Substitutions in a helical minibinder directed at flavin reductase

An arginine set among acidic residues on a helix was the most distinctive feature of the binding site on the target, a bacterial flavin reductase. Together with a second arginine on a nearby loop, it presented the 72-residue minibinder with a surface of closely mixed charges. All structures and binding effects described here were computed rather than measured.

Target sequence: MGRFATGVTVVTSRHRGHDVALTVASMTSVSLDPLLLMVSLHDEARVLEGIEAGEPWGVSVLPASHRGLATWLGEPGRPLHNQLARVSHRRGEVVDVALIDDALAAFECRTFAVHPGGDHAVVLGEVVAVHASPTDAPALVHYRGALGELR

Starting binder sequence: SRRLRAAVEQIERLIETTIRRVRKRIERIRRALERGDEEGEEDAASLTPFIEILLKRLVEHVAPVLRAAAAA

Backbone model:
């Protein structure tokens, strides 16, 4: 899978009153009607726990300038509290989730379906809001286990 | 029948996944309590609702498998 280049996103949700976040490279579009996307989340992810409990969630597509926060929000064993304390963000317009500031695009989602996928869950989200940046900032890309950029 | 055998194997895999997730959560709780982390106590307090959510999803996934096998 490392030879399959992807964009990099941060998935955000709410869990026990806290913002939780995870760097995810598995986001893809699924449907245009209804508007659906999916992410694959490991089964220990705090964001998955919030999603499974019925919380809304967000997906922020990262520019290359966000390499540092992408690395941090992908670290295993991060504490439950204050995950976004050092991460600039704002609240969604439709659902109360964090959206990462200066993202290339962001999506606010409600869960459409959750399916088991071994040690991951496949989460389909109904997109309830779309935010697109007019910037031409380079995208953050994951390739062969490393973070790079695409202009 | 081959269809019923396949359905049973799929259900067994769904159960295995559920058990694995519960075990992983319990181990995370154990490690956090050994460190004295607040989240260990919070995770322990929420273990029952966590399991309830997983069981609900298991039933949601098992029922269609059995219906499909019975209909064929």
């Amino acid at each position: 899978m490392g030879r399959f280049a992807t964009g990099v996103t941060v998935v955000t949700s709410r869990h026990r009153g806290h913002d939780v976040a995870l760097t995810v490279a598995s986001m893809t579009s699924v449907s245009l009607d209804p508007l659906l996307l999916m992410v694959s989340l490991h089964d220990e992810a705090r964001v998955l726990e919030g999603i499974e409990a019925g919380e809304p969630w967000g997906v922020s597509v990262l520019p290359a300038s966000h390499r540092g926060l992408a690395t941090w929000l992908g670290e295993p064993g991060r504490p439950l509290h204050n995950q976004l304390a050092r991460v600039s963000h704002r609240r969604g317009e439709v659902v109360d989730v964090a959206l990462i500031d200066d993202a290339l695009a962001a999506f606010e989602c409600r869960t459409f379906a959750v399916h088991p996928g071994g040690d991951h869950a496949v989460v389909l989200g109904e997109v309830v809001a779309v935010h697109a940046s007019p910037t031409d900032a380079p995208a953050l890309v994951h390739y062969r286990g490393a973070l790079g950029e695409l202009r | 029948s081959r269809r019923l055998r396949a359905a049973v194997e799929q259900i067994e895999r769904l159960i295995e996944t559920t058990i694995r997730r519960v075990r992983k959560r319990i181990e995370r709780i154990r490690r956090a309590l050994e460190r004295g982390d607040e989240e260990g106590e919070e995770d322990a307090a929420s273990l029952t609702p966590f399991i309830e959510i997983l069981l609900k999803r298991l039933v949601e996934h098992v029922a269609p498998v059995l219906r499909a096998a019975a209909a064929a």

The binder's first helix brought mostly basic side chains to the target's Asp43, Glu44, Glu49 and Glu52. Its second helix offered acids to the two target arginines, helical Arg46 and loop Arg16, and continued toward target Val114 and Pro116. Each mutant was made from and compared with the reference, the best design up to that point.

The T17N/R20L mutant was predicted to associate with the target more readily than the starting design, and became the reference. On the first helix, binder Thr17 had only grazed target Gly118, whereas Asn17 hydrogen-bonded to its backbone. Binder Leu20 lost the bond that arginine had made to the same glycine. The longer reach of asparagine may have compensated, although neither substitution was tested alone.

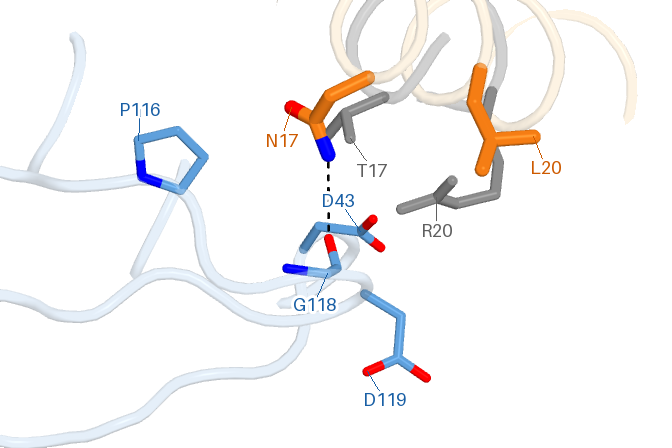
T17N/R20L near target Gly118 and Asp119, with old side chains gray, new ones orange and target residues blue. Here and below, any dashes link polar atoms that lie close in one sampled model; the text follows the consensus of the predictions, so the two can differ.

Once D43G/I53V was made, the binder was expected to grip far more loosely than the reference. On the second helix, binder Asp43 had formed salt bridges with target Arg16 and Arg46, and binder Ile53 had rested against target Glu52 and Ala53. The mutant could not be placed reliably, but glycine removes the charge and tends to destabilize helices, while valine offers less packing surface.

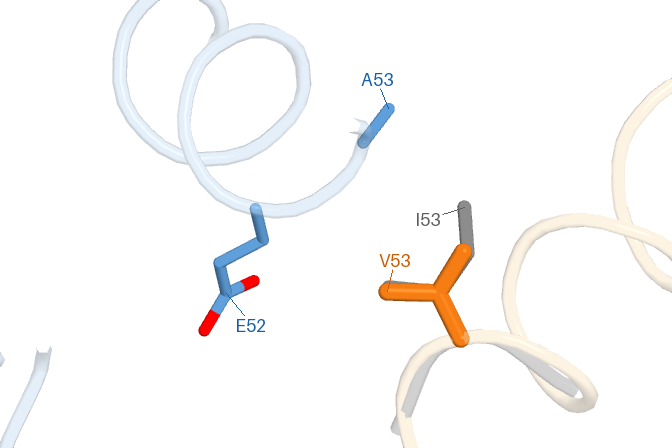
I53V overlaid on the reference pose, beside target Glu52 and Ala53.

Upon R21K/R28L/E38K/E39D, the complex was predicted to form far less readily. Binder Arg21, Arg28 and Glu39 had paired with target Glu52, Glu44 and Arg46, respectively, while binder Glu38 had no lasting partner. No dependable structure emerged, so the cost of shortening or removing these charged side chains could only be inferred.

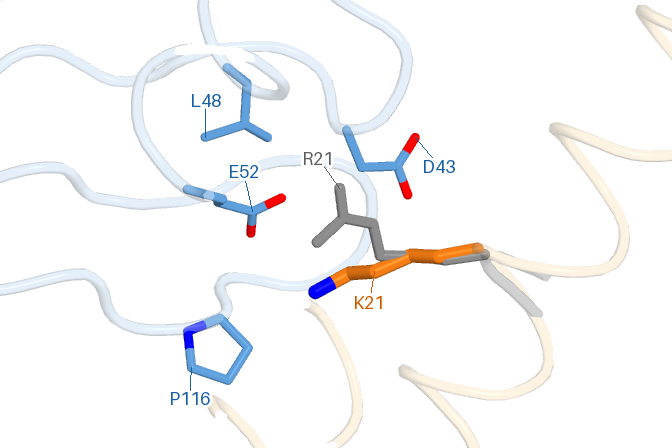
R21K overlaid on the reference pose, near target Asp43 and Glu52.

With S46Y in place, predicted binding rose, and the substitution was carried forward. Ser46, on the binder's second helix, had hydrogen-bonded to target Arg16, and tyrosine packed against that residue instead. Binder Glu42 also gained a salt bridge to target Arg16 and packing against both it and target Leu80. An aromatic ring offers arginine a broad face, which may have held it where the glutamate could reach.

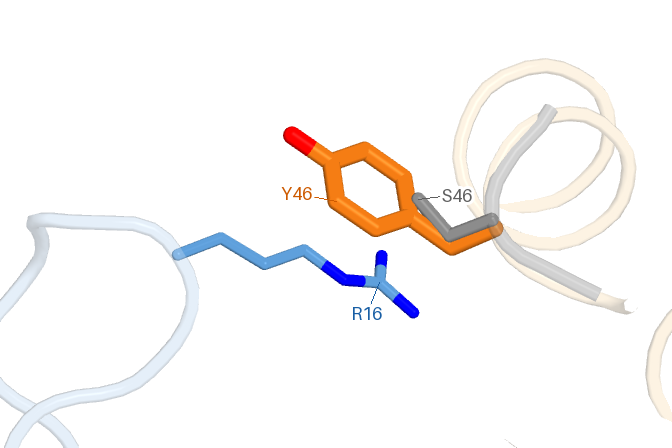
S46Y beside target Arg16.

The R25K/R57F mutant was computed to associate far less readily than the reference. Binder Arg25 had bridged target Glu44 and Glu49, but lysine, with its smaller charged group, kept only the latter. Binder Phe57 lay against target Glu52 and Val114, as arginine had. New contacts from binder Glu39 to target Pro79 and Leu80 apparently did not compensate, and the size of the loss was not fully explained.

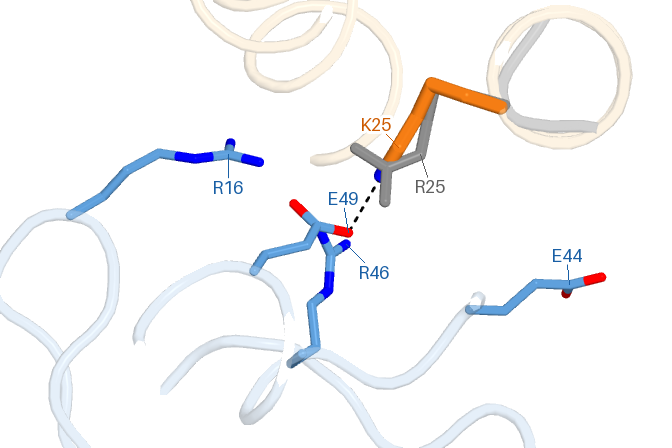
R25K among target Arg16, Glu44, Arg46 and Glu49.

Once R28M was made, the modelled grip loosened. Arg28, on the binder's first helix, had held target Glu44 through a salt bridge and a backbone hydrogen bond, whereas methionine merely brushed target Arg46. The bridges from binder Arg25 to target Glu44 and from binder Glu39 to target Arg46 also disappeared. The arginine therefore seemed to support a network worth more than any repulsion from nearby target Arg46.

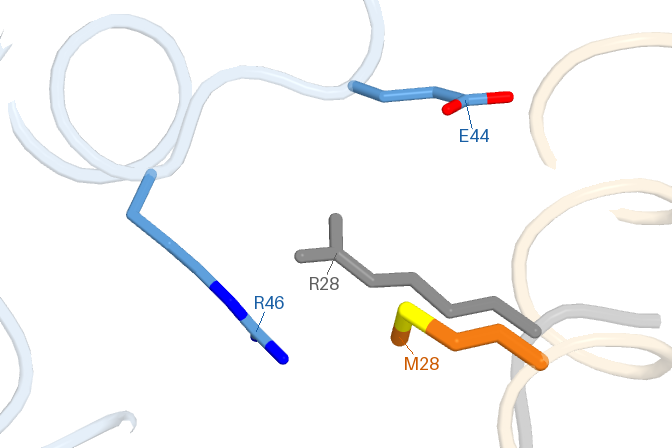
R28M beside target Glu44 and Arg46.

Upon R25H/R28W/E42D/D43Y, the complex was expected to form far less readily. The two binder arginines had engaged target Glu44, and the two binder acids had engaged target Arg16. Replacing three of these charges with rings and shortening the fourth probably disrupted pairing on both helices, though the mutant's position was too uncertain to show this.

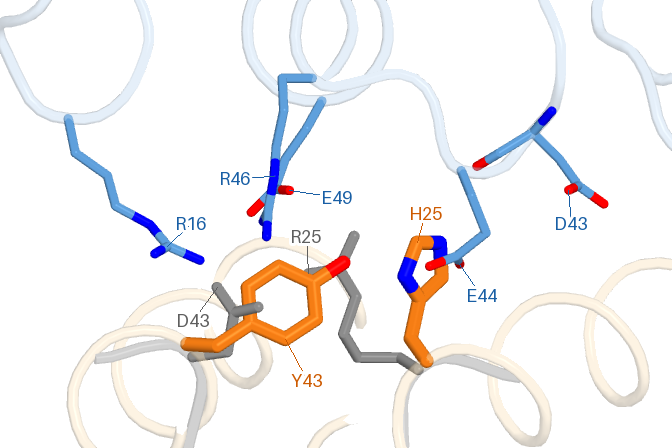
R25H/D43Y overlaid on the reference pose, among target Arg16, Glu44, Arg46 and Glu49.

With K24N/R57L in place, computed binding fell. Binder Lys24 had formed a salt bridge with target Asp43, but the shorter, neutral asparagine only skimmed target Glu44. Binder Leu57 still met target Glu52 but no longer reached target Val114. Each substitution gave up length and charge, and either could have been responsible.

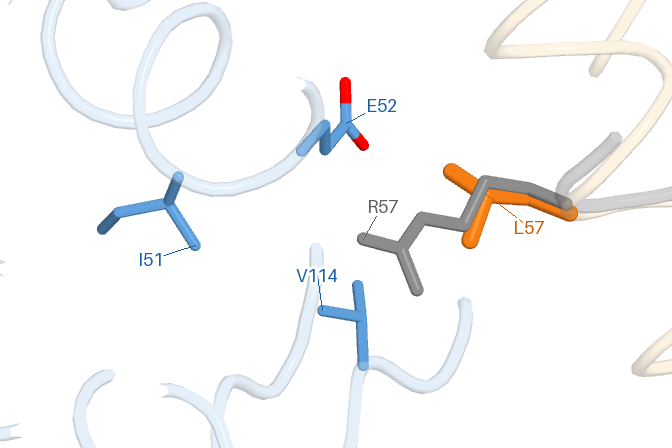
R57L near target Ile51, Glu52 and Val114.

The R21K/E42Y/I53M/L54D mutant was predicted to associate far less readily. It lacked the charge with which binder Glu42 had held target Arg16, and it put an acid at binder position 54, where leucine had lightly touched target Glu52. Binder Arg21 and Ile53 had also contacted that glutamate. Lost pairing and added repulsion were plausible causes, but no trustworthy complex was obtained.

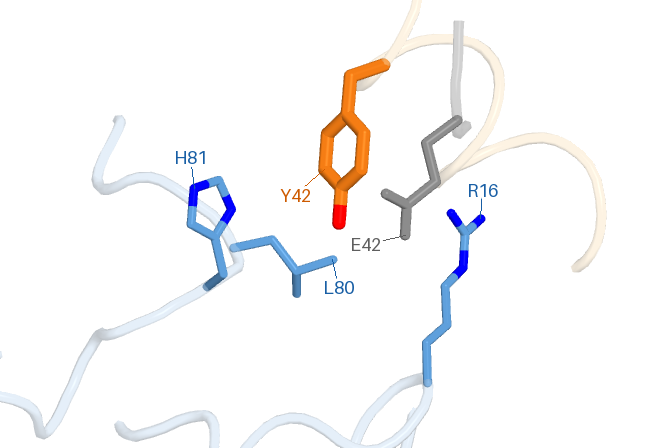
E42Y near target Arg16, Leu80 and His81.

Once R28L/I53E was made, the binder was expected to hold the target far more loosely. Leucine could not reproduce the polar bonds from binder Arg28 to target Glu44, and glutamate introduced a negative charge where binder Ile53 had packed against target Glu52 and Ala53. Both may have contributed, although the new contacts could not be established.

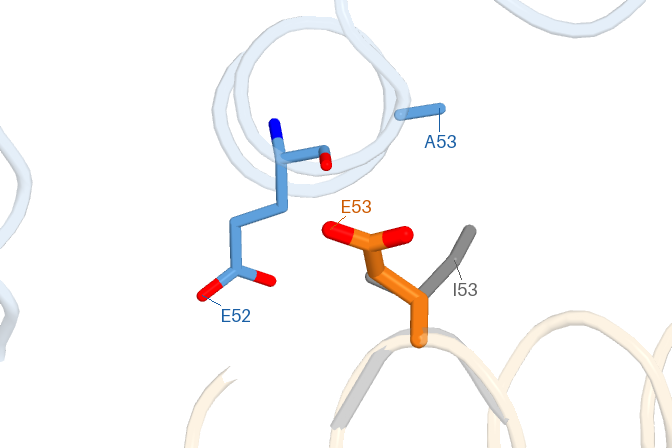
I53E overlaid on the reference pose, beside target Glu52 and Ala53.

Upon R25Y/R28M/E42K/I53E, the modelled complex formed far less readily. The binder lost both arginines that had paired with target Glu44, and it gained a lysine at the position facing target Arg16 and a glutamate at the one facing target Glu52. Its placement was unresolved, but like charges at two sites probably compounded the loss of salt bridges.

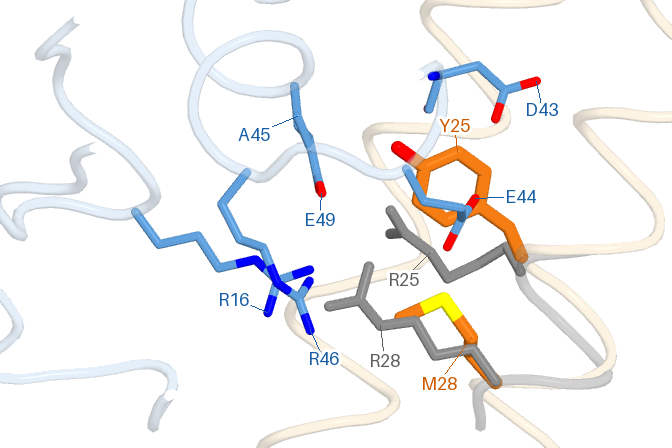
R25Y/R28M overlaid on the reference pose, near target Glu44, Arg46 and Glu49.

With E39S/E42Q/Y46F/L54F in place, predicted binding fell steeply. Binder Glu39 and Glu42 had paired with target Arg46 and Arg16, respectively, and both became neutral. Phenylalanine preserved a ring at binder position 46 and added bulk at position 54. The missing charges offered a likely explanation, which could not be checked without a reliable structure.

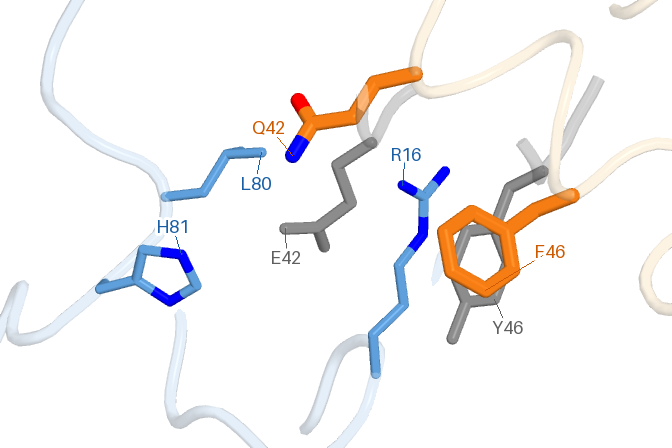
E42Q/Y46F near target Arg16, Leu80 and His81.

The L14M/E42A/Y46W/R57H mutant was computed to associate far less readily. Binder Leu14 and Arg57 had lain against target Pro116 and Val114, respectively, while binder Glu42 and Tyr46 had shared target Arg16. Removing the acid and enlarging the ring may have spoiled that shared contact, but the mutant adopted no convincing orientation.

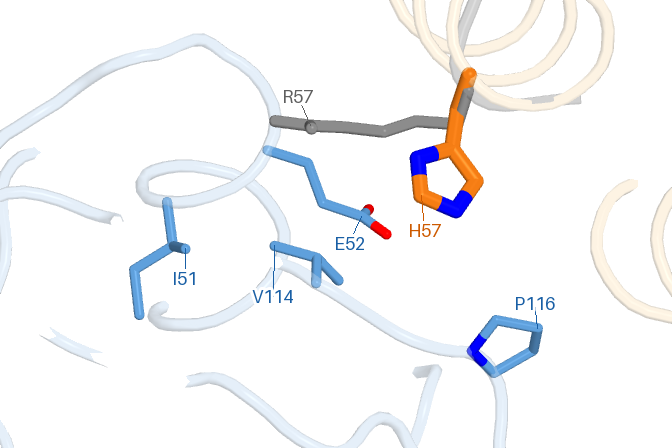
R57H overlaid on the reference pose, near target Glu52, Val114 and Pro116.

Once E39D/E42W/Y46A/R57M was made, the predicted grip was far looser. Of the binder residues facing target Arg16 and Arg46, Glu39 was shortened, Glu42 exchanged its charge for bulk, and Tyr46 lost its ring. Binder position 57, beside target Glu52, also became neutral. The bound geometry remained uncertain, and no single substitution could be blamed.

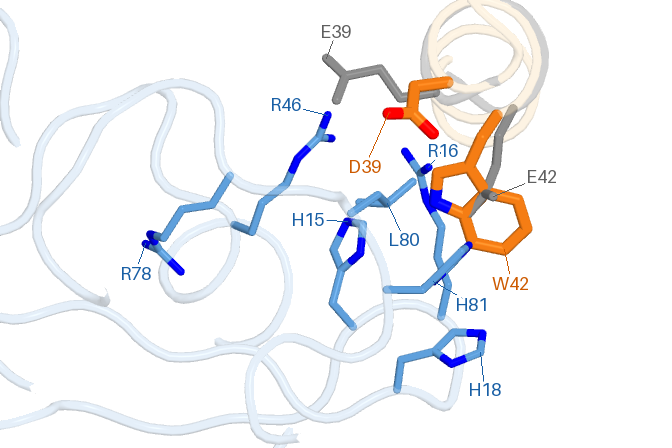
E39D/E42W overlaid on the reference pose, near target Arg16, Arg46, Leu80 and His81.

Upon R57F alone, the complex was predicted to form far less readily. Phenylalanine preserved the packing against target Glu52 and Val114, yet farther away binder Arg25 lost its bridge to target Glu44, and binder Glu42 lost its bridge and packing with target Arg16. A rigid, neutral ring may have shifted the binder's seating. This substitution could thus account for much of the earlier R25K/R57F loss.

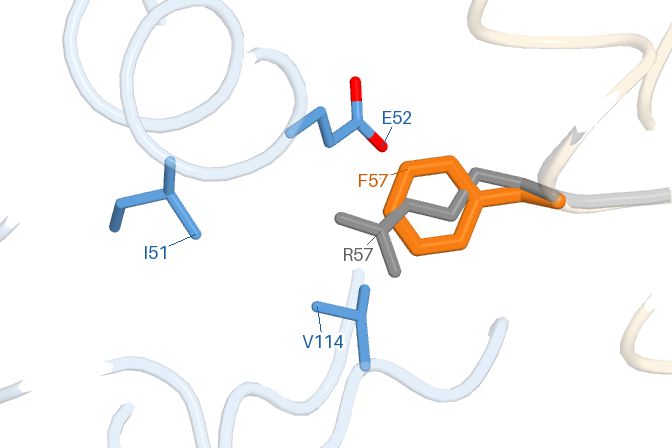
R57F beside target Ile51, Glu52 and Val114.

With R25D/R28K/E39R/R57Y in place, computed binding dropped sharply. Charge was reversed at binder position 25, which had paired with target Glu44 and Glu49, and at binder position 39, which had paired with target Arg46. Binder Arg28 and Arg57 were replaced too. No credible arrangement was found, consistent with attractions having become repulsions.

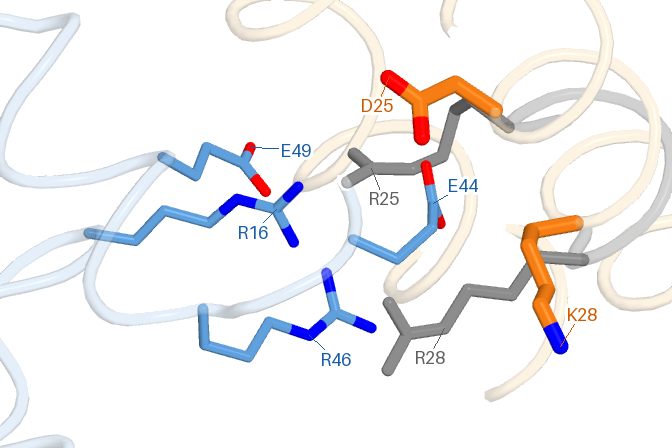
R25D/R28K overlaid on the reference pose, among target Glu44, Arg46 and Glu49.

The L4E/L20R/E38P/A69L mutant was predicted to associate more readily, and became the reference. Binder Leu20 had made no lasting contact, whereas the restored arginine formed a salt bridge with target Asp43 and a hydrogen bond to the backbone of target Gly118. The other three positions had no steady partner before or after. The arginine was the most visible change, but effects of the others on the binder's fold could not be excluded.

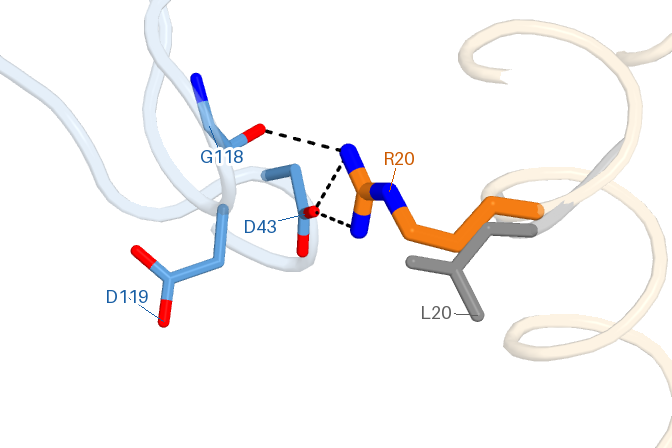
L20R near target Asp43, Gly118 and Asp119.

Once E42D was made, the binder was expected to grip more loosely. Binder Glu42 had formed a salt bridge with target Arg16, packed against it and target Leu80, and hydrogen-bonded to target His81. Aspartate scarcely reached the arginine, although binder Glu39 gained a bond to the backbone of target Leu80. Since charge was unchanged, the missing methylene group was the likely cause.

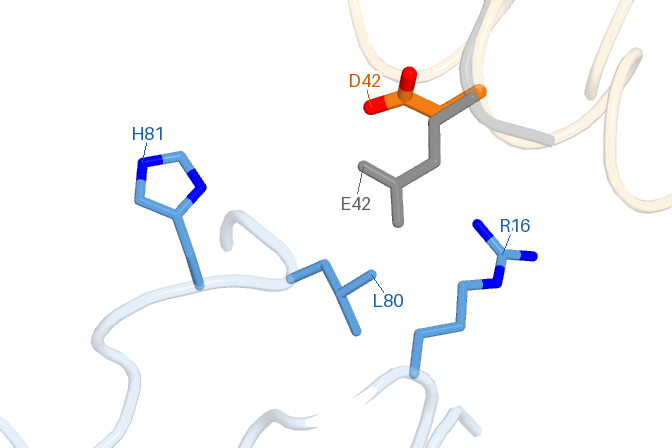
E42D beside target Arg16, Leu80 and His81.

Upon K24N/R25K, the modelled complex formed less readily. Binder Asn24 still rested on target Glu44 but lost the bridge to target Asp43, and binder Lys25 bridged target Glu49 but no longer Glu44. Binder Glu39 gained contacts with target Pro79 and Leu80 as binder Glu42 left the latter. That exchange apparently did not repay the lost salt bridges.

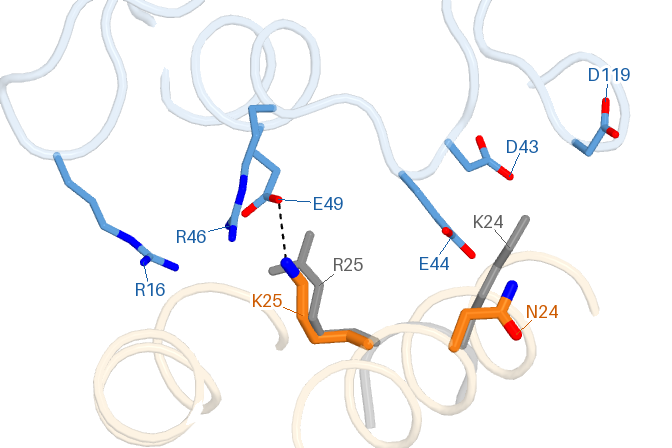
K24N/R25K near target Asp43, Glu44 and Glu49.

The best design overall carried L4E/T17N/E38P/S46Y/A69L, with binder position 20 returned to arginine. It was predicted to bind far better than the starting design, and its interface was modelled with confidence.

Final binder sequence: SRRERAAVEQIERLIENTIRRVRKRIERIRRALERGDPEGEEDAAYLTPFIEILLKRLVEHVAPVLRALAAA

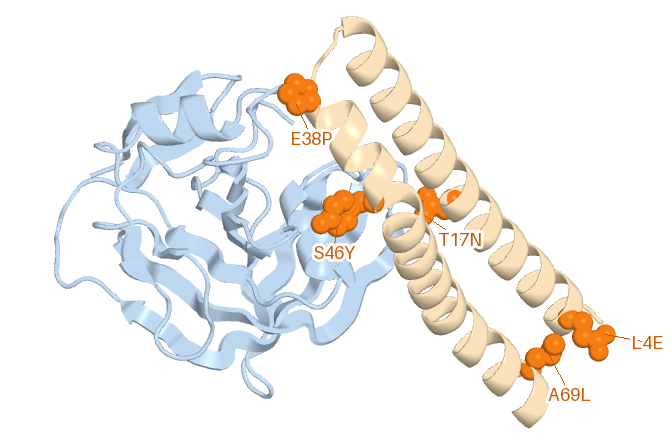
The final complex, with the target pale blue, the binder pale orange and side chains that differ from the start as orange spheres.

Taken together, the predictions favored long basic side chains on the binder's first helix, where Arg20, Arg21, Lys24, Arg25 and Arg28 met the target's Asp43, Glu44, Glu49 and Glu52. On the second helix they favored acids at binder positions 39, 42 and 43, facing target Arg16 and Arg46, with tyrosine at position 46 lying against target Arg16. Binder Phe50 and Ile53 supplied nonpolar packing along the target helix, while binder Arg57 and His61 reached target Val114.

The firmest evidence came from single substitutions in the binder, which favored arginine over methionine at 28, glutamate over aspartate at 42, tyrosine over serine at 46, and arginine over phenylalanine at 57. The other preferences rested on contacts and combined substitutions. The predictions argued against shortening, neutralizing or reversing the paired charges, and against placing acids at binder positions 53 and 54, beside target Glu52.